Scientist: The target is PTS sugar transporter subunit IIA from the Terrabacteria group: MNEILTKDSIILNANITSKDECFNFLVKKAIDLNIATDHDELYKSFWIREKEMSTGFTDGIAIPHAKSSCILRPAIIFIKNNTGIQWESLDGKLVNIIISIIVPQNSENDLHLRLLSKLAKKLMDENFRAQISFSNSVNDIYQELSIVLINT

The starting antibody Fv, numbered sequentially along each chain, is: VH: EVQLVESGGGLVQPGRSLRLSCTASGFNFPDADIDWVRQAPGKGLEWVAEIGYEDGELHTEYAESVKGRFTISRDDSKSIVYLQMNSLRTEDTALYYCTRFYFSIGEGTPIAGIDVWGKGTTVTVSS VL: DIQMTQSPSSVSASVGDRVTITCRASQSISSYLNWYQQKPGKAPKLLIYKASILRSGVPSRFSGSGSGTDFTLTISSLQPEDFASYFCQQRYSGVKTFGGGTKVEME

Predicted structure:
Amino acid sequence: MNEILTKDSIILNANITSKDECFNFLVKKAIDLNIATDHDELYKSFWIREKEMSTGFTDGIAIPHAKSSCILRPAIIFIKNNTGIQWESLDGKLVNIIISIIVPQNSENDLHLRLLSKLAKKLMDENFRAQISFSNSVNDIYQELSIVLINT
Amino acid sequence: EVQLVESGGGLVQPGRSLRLSCTASGFNFPDADIDWVRQAPGKGLEWVAEIGYEDGELHTEYAESVKGRFTISRDDSKSIVYLQMNSLRTEDTALYYCTRFYFSIGEGTPIAGIDVWGKGTTVTVSS
Amino acid sequence: DIQMTQSPSSVSASVGDRVTITCRASQSISSYLNWYQQKPGKAPKLLIYKASILRSGVPSRFSGSGSGTDFTLTISSLQPEDFASYFCQQRYSGVKTFGGGTKVEME
Repeated sequence: MNEILTKDSIILNANITSKDECFNFLVKKAIDLNIATDHDELYKSFWIREKEMSTGFTDGIAIPHAKSSCILRPAIIFIKNNTGIQWESLDGKLVNIIISIIVPQNSENDLHLRLLSKLAKKLMDENFRAQISFSNSVNDIYQELSIVLINT
Repeated sequence: EVQLVESGGGLVQPGRSLRLSCTASGFNFPDADIDWVRQAPGKGLEWVAEIGYEDGELHTEYAESVKGRFTISRDDSKSIVYLQMNSLRTEDTALYYCTRFYFSIGEGTPIAGIDVWGKGTTVTVSS
Repeated sequence: DIQMTQSPSSVSASVGDRVTITCRASQSISSYLNWYQQKPGKAPKLLIYKASILRSGVPSRFSGSGSGTDFTLTISSLQPEDFASYFCQQRYSGVKTFGGGTKVEME
């Protein structure tokens, strides 16, 4: 069983107010779940990636991602926020859904790029976007995100 | 380097069959959708067919103009897509491009469209 | 299949001109429309996706707009390298139909 996604990494009804606060939240969650070991190192890795180009996608979604030696195993962390966050998204919209992908530094076969590509394909599906946007069920969101992992 | 190389084009008589091949390299082949797009001499682009995985299941789509006559398939072990063209007609005469329809987030190039084109292979259907 | 009607089929223009190309879908495709540029003897290149988002490296003189059924590609000040054919493509359905194309040529 691939443990990239667990129900404990799906957070609903969050009240994050900024991209920086979101990165701190993601880092704390990764440490609390024993996915990562070093707050400052992971936080810097998120910002290094974000500064190359915004990870804001379209339709209220952002996909912050990081690769770091302090990450112990690949993981997806999902956050559904109650309000919109400024993220410099491709379509200029505020972000309320965050799907983060983090992988160890020594991951083989560019795992994070493959996961990002699979997620991007699913995000073009209106039914998938509707399910993750309107559902308040961890189980339903877990089921929908697990599809991203098929053939991983 | 991402590459798509088409082969198998040629001159055939109406009603006959031809099989095109597209060899892919430089990317994880099972993750990509592969489309055939054709362009008749002096004409515009016509989308023909697509093969890819959706939720782990192989899916194909065809333009109405070729449905029932053309079959798209893939061999993931060889990184090859095939287009079997049966019952060819003169209006099938075109340069056939193999293309990658791709989705990307991150690295500053959020693409949902055809990002790689081959050079094409010419099919001429004539008596 | 969703039909894409592109107009005009050709336009004669001079360097510096504003060029506008339209594309109409036979049913709503939301914003799922791409624009491609094709120079003579070359394979097409993606310019704009999701109606209005420029691909990295595409000059800012190109812009796209529209949603639903009516879409526009605009070149604000035509440059010599912009003489080419332009194609819209819908990706709303699994059948990814192209428009008929617009040839932009030197007056």

All structures and binding effects here are computed rather than measured.

Would VH F103->Q be expected to raise or lower binding?

Colleague: Lower it, most likely. This CDR-H3 phenylalanine rests against target A120, K121 and M124 and makes a backbone hydrogen bond to S117. The glutamine variant cannot be placed reliably, so blaming lost hydrophobic contact is an inference. The start remains the working design.

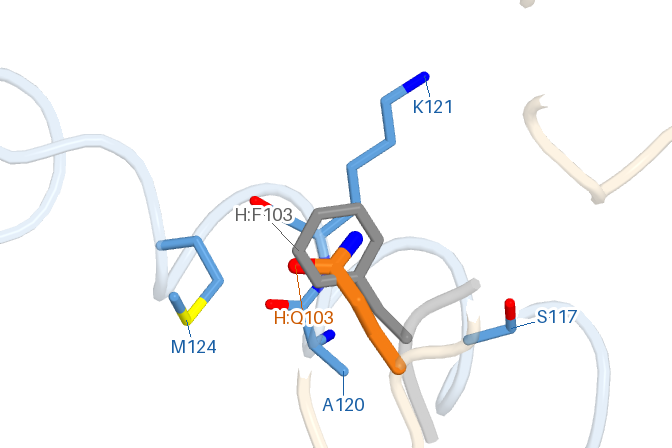
VH F103->Q is shown with the old side chain gray, the new one orange, and target S117, A120, K121 and M124 blue. These views use one predicted model apiece and draw its polar contacts as dashes; the description keeps to bonds found in a majority of the models.

Scientist: How does predicted affinity change with VH G106->M?

Colleague: It falls. This CDR-H3 glycine makes a backbone hydrogen bond to target R49. The loop may need its small size or flexibility, but the variant has no dependable pose to confirm that.

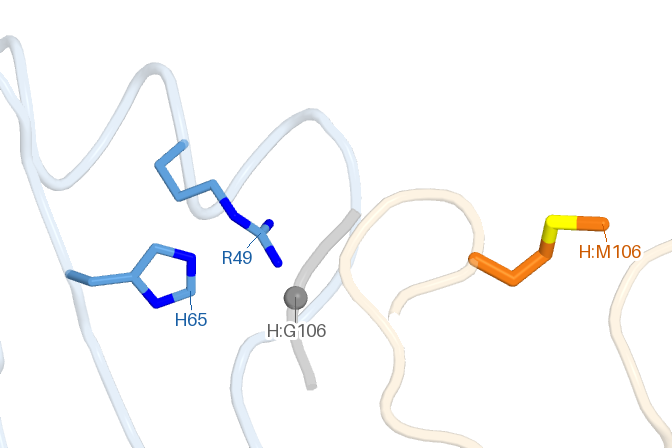
VH G106->M is laid onto the earlier pose beside target R49 and H65.

Scientist: Should VH N28->Y with VH D55->L count as a gain-of-binding variant?

Colleague: No, predicted binding is about the same, and neither swap is kept. In CDR-H1, tyrosine lies against target R114, which asparagine only grazes. In CDR-H2, leucine retains contact with target I147 but gives up the salt bridge to K122. A gain and a loss may cancel.

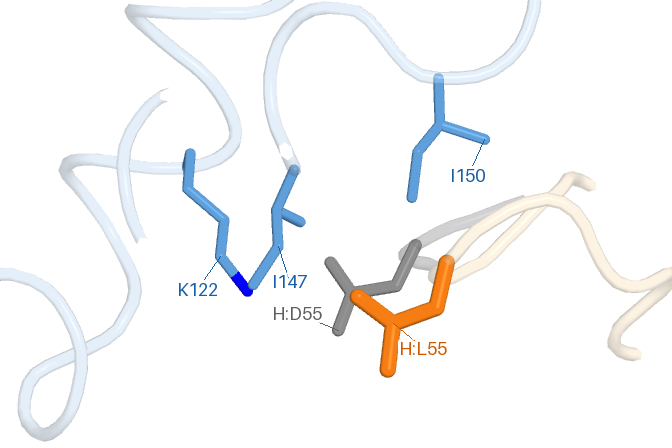
VH D55->L appears with target K122, I147 and I150.

Scientist: Would VL K50->P raise or lower binding?

Colleague: Neither; predicted binding is roughly unchanged, so lysine stays. This CDR-L2 residue hydrogen-bonds to target T58 and pairs with D59, whereas proline just brushes F57 and L90. The pose shifts, and new contacts, including VH T109 against target F57, may compensate.

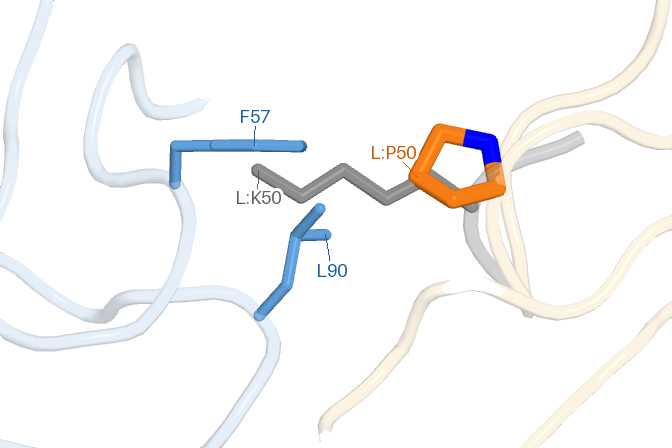
VL K50->P is shown near target F57 and L90, with the old binder laid onto the new pose.

Scientist: What happens with VH D55->G plus VL S30->Y?

Colleague: Predicted affinity falls. Glycine cannot supply the aspartate's salt bridge to target K122 or its side-chain packing with I147, while the CDR-L1 serine has no stable contact to lose. With paired swaps and an uncertain pose, the cause stays open.

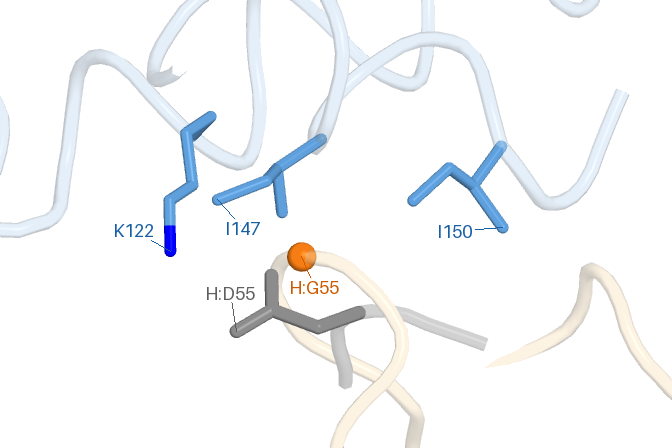
VH D55->G appears with target K122, I147 and I150.

Scientist: Is VH Y53->Q a gain-of-binding variant?

Colleague: No, it is predicted to be neutral, and tyrosine stays. This CDR-H2 position keeps its backbone hydrogen bond to target K121, which may explain the tolerance. Glutamine adds a hydrogen bond to target N151 without evident benefit.

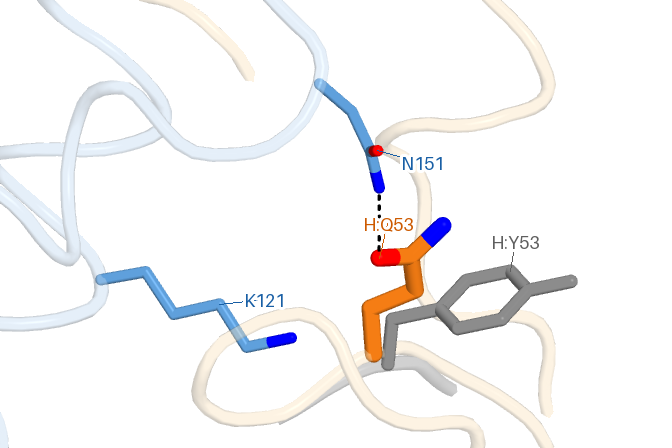
VH Y53->Q is drawn beside target K121 and N151.

Scientist: Would you expect VH A112->Y to raise or lower binding?

Colleague: Raise it, according to the prediction, and this becomes the working design. The CDR-H3 alanine reaches only target M124. Tyrosine keeps that contact, extends to F57 and hydrogen-bonds to the backbone of A120. Its ring probably fills a hydrophobic space while its hydroxyl finds a polar partner.

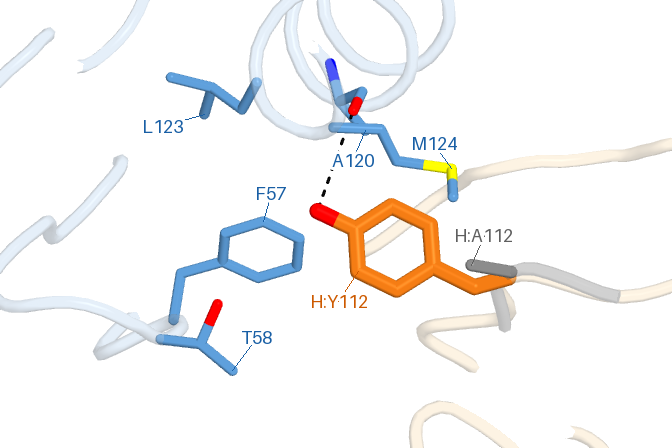
VH A112->Y appears among target F57, T58, A120, L123 and M124.

Scientist: How does affinity respond to VH Y112->T?

Colleague: Predicted affinity drops. Threonine still meets target M124 but loses F57 and the bond to A120. It also has a hydroxyl, but apparently lacks the reach to use it here.

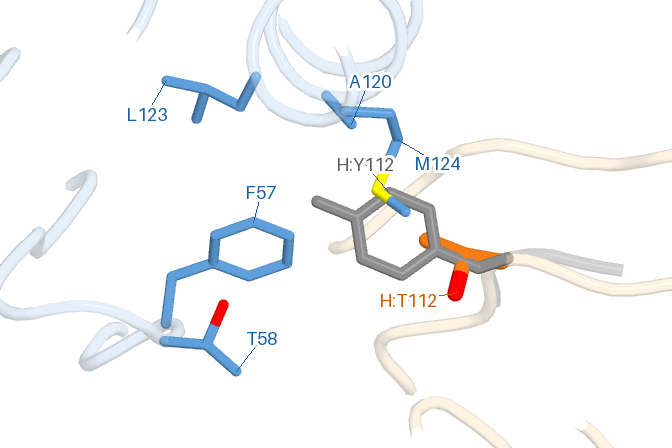
VH Y112->T appears among target F57, T58, A120, L123 and M124.

Scientist: Does VL R91->F count as a gain in binding?

Colleague: Yes, it gains predicted binding and joins the working design. With VH Y112 present, this CDR-L3 arginine has no consistent target contact. Phenylalanine settles against target M124, plausibly because an aromatic ring suits methionine's nonpolar, sulfur-containing side chain.

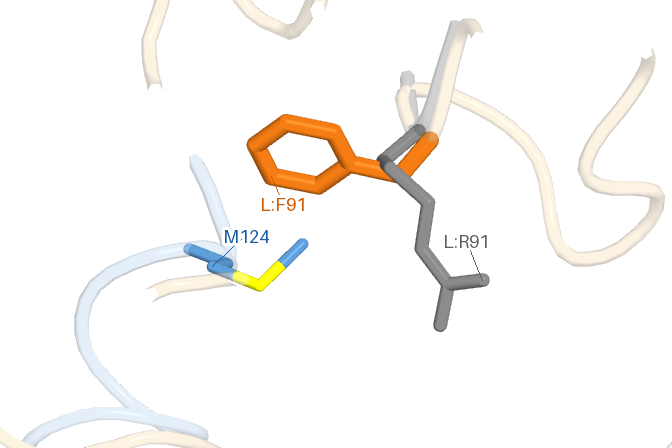
VL R91->F is shown with target M124.

Scientist: Would VH F103->W with VL I53->F strengthen or weaken binding?

Colleague: The pair is expected to weaken it. Tryptophan leans on target S117 but loses the backbone bond there and the packing against A120, K121 and M124. Either CDR-L2 residue contacts target L90, though nearby VL K50 loses its salt bridge to target D59. Extra bulk may be responsible, at either site.

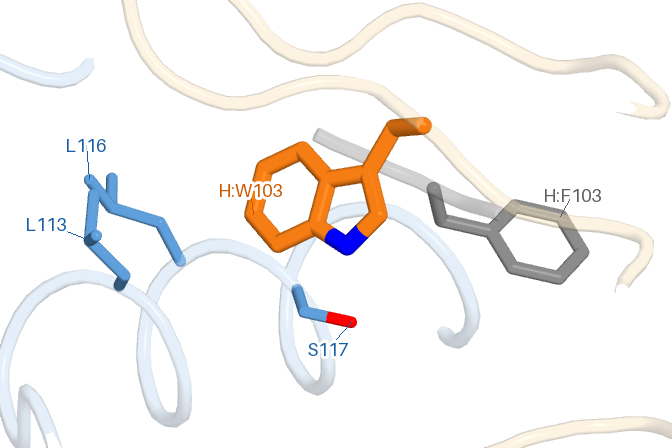
VH F103->W is shown near target L113, L116 and S117, with the old binder laid onto the new pose.

Scientist: Describe the effect of VH F103->Q together with VL Y32->L.

Colleague: Predicted affinity falls. Neither new residue holds a lasting contact. The phenylalanine's interactions disappear, as do the CDR-L1 tyrosine's hydrogen bonds to target R129 and the M124 backbone, which leucine's side chain cannot make. The glutamine swap is already unfavorable alone, so leucine's share is unclear.

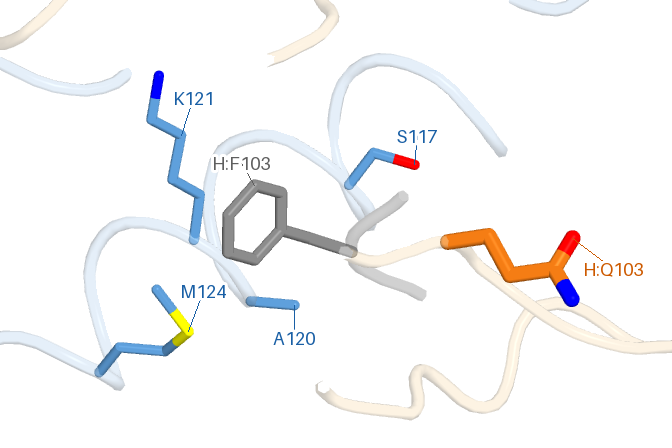
VH F103->Q appears with target S117, A120, K121 and M124.

Scientist: Should VH Y112->S be considered a gain-of-binding variant?

Colleague: No, it loses predicted binding. Serine gives up target F57 and A120 and scarcely reaches M124. VL F91 also loses contact with that methionine, suggesting that the tyrosine helps organize the neighboring packing.

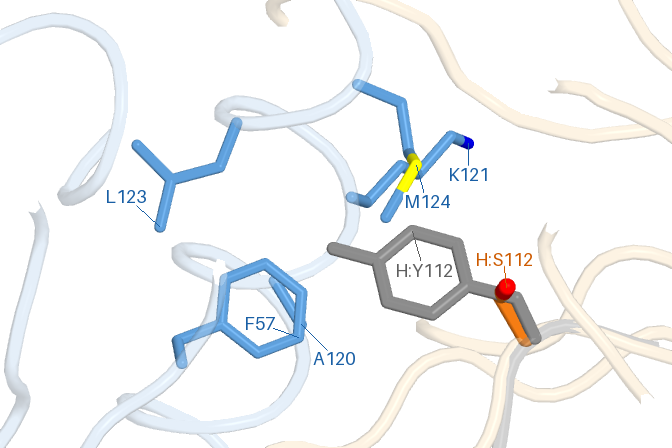
VH Y112->S is drawn among target F57, A120, K121, L123 and M124.

Scientist: Relative to the working design, would VH S104->G plus VH Y112->S raise or lower binding?

Colleague: Lower it, the prediction says. VH position 104 in CDR-H3 only skims the target with either residue, and VH S112 keeps none of the tyrosine's contacts. VH I105 and T109 pick up target L116 and M53 respectively, apparently too little to compensate.

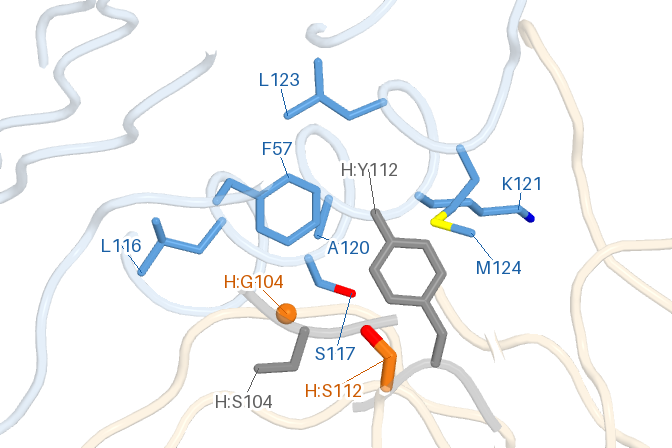
VH S104->G and Y112->S appear with target residues including F57, L116, S117, A120 and M124.

Scientist: What does VH D55->L do by itself?

Colleague: Predicted affinity declines. Leucine preserves packing with target I147 but loses the K122 salt bridge, which suggests that the negative charge matters. VH N28 also slips off target R114. This fits the idea that VH N28->Y offsets the same swap in the earlier pair, though the background differs.

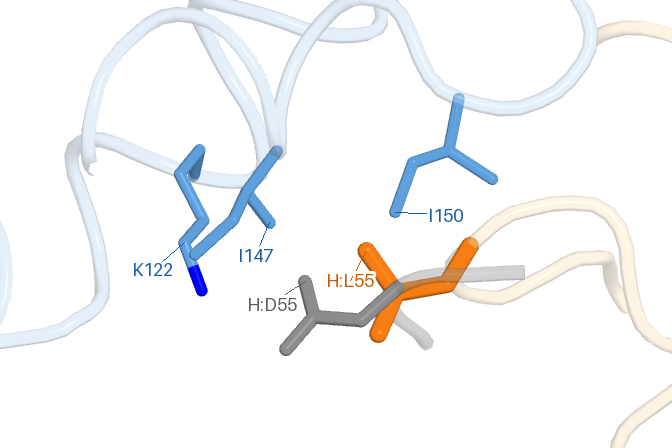
VH D55->L is shown beside target K122, I147 and I150.

Scientist: Is VH N28->Y with VH T109->L a gain-of-binding variant?

Colleague: Yes, computed binding improves, and both swaps are carried forward. Tyrosine lies against target R114, as asparagine does in this background. In CDR-H3, threonine hardly reaches target M53, whereas leucine nestles against T55, F57 and L90. VH E107 also gains a backbone hydrogen bond to target H65. Covering more nonpolar surface is a plausible reason, but neither swap is isolated.

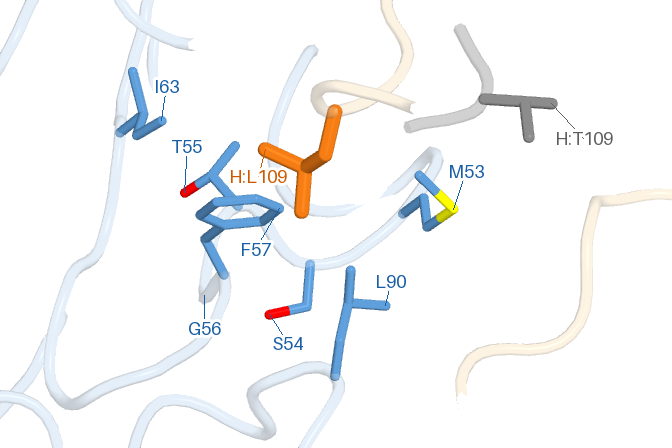
VH T109->L is shown near target M53, T55, F57 and L90, with the old binder laid onto the new pose.

Scientist: Would VH Y112->A be expected to raise or lower binding?

Colleague: Lower it, most likely, so tyrosine stays. Alanine loses target F57 and A120 and only grazes M124, while VH E107 loses its backbone bonds to target R49 and H65. VH F103 regains contacts with target S117, A120 and K121, but these seem insufficient to replace the tyrosine.

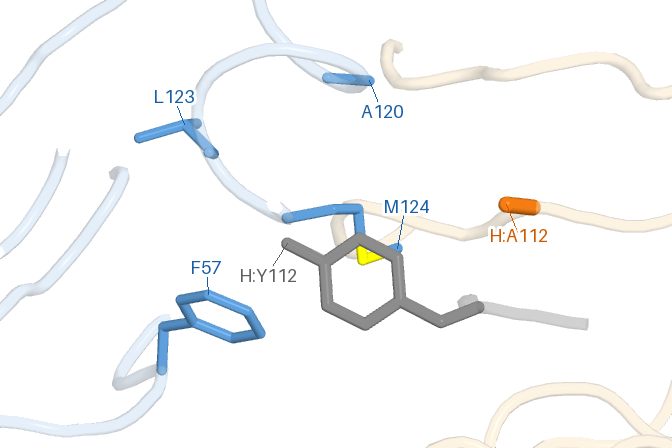
VH Y112->A appears with target F57, A120, L123 and M124.

Scientist: Which design comes out best overall?

Colleague: The one carrying VH N28->Y, VH T109->L, VH A112->Y and VL R91->F. Its predicted binding is far better than the start's, with moderate confidence in the modelled interface. Its sequence is: VH: EVQLVESGGGLVQPGRSLRLSCTASGFYFPDADIDWVRQAPGKGLEWVAEIGYEDGELHTEYAESVKGRFTISRDDSKSIVYLQMNSLRTEDTALYYCTRFYFSIGEGLPIYGIDVWGKGTTVTVSS VL: DIQMTQSPSSVSASVGDRVTITCRASQSISSYLNWYQQKPGKAPKLLIYKASILRSGVPSRFSGSGSGTDFTLTISSLQPEDFASYFCQQFYSGVKTFGGGTKVEME

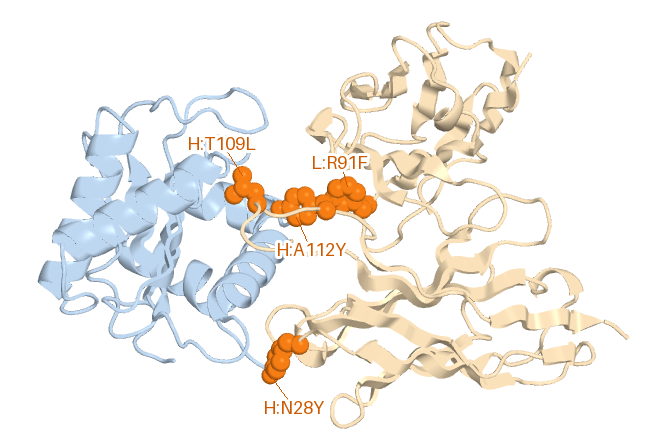
The final complex shows the target in pale blue, the binder in pale orange, and side chains that differ from the start as orange spheres.

Scientist: What does this target want from a binder?

Colleague: The predictions favor hydrophobic coverage of target F57, A120 and M124. The clearest preference is tyrosine at VH 112, combining packing with a hydrogen bond, supported by phenylalanine at VL 91. Leucine at VH 109 and tyrosine at VH 28 are favored as a pair.

Around that patch, they favor aspartate at VH 55, opposite target K122. VH D31 and D33 also pair with basic target residues, and VL Y32 supplies hydrogen bonds, though their individual contributions are untested. VH 53 and VL 50 tolerate the swaps tried.

They argue against small residues at VH 112, methionine in place of VH G106, and glutamine in place of VH F103, although that phenylalanine's contacts vary between designs. Size alone is no guide: enlarging VH 103 and VL 53 together lowers predicted binding, while the favored larger residues add packing and preserve the surrounding salt bridges.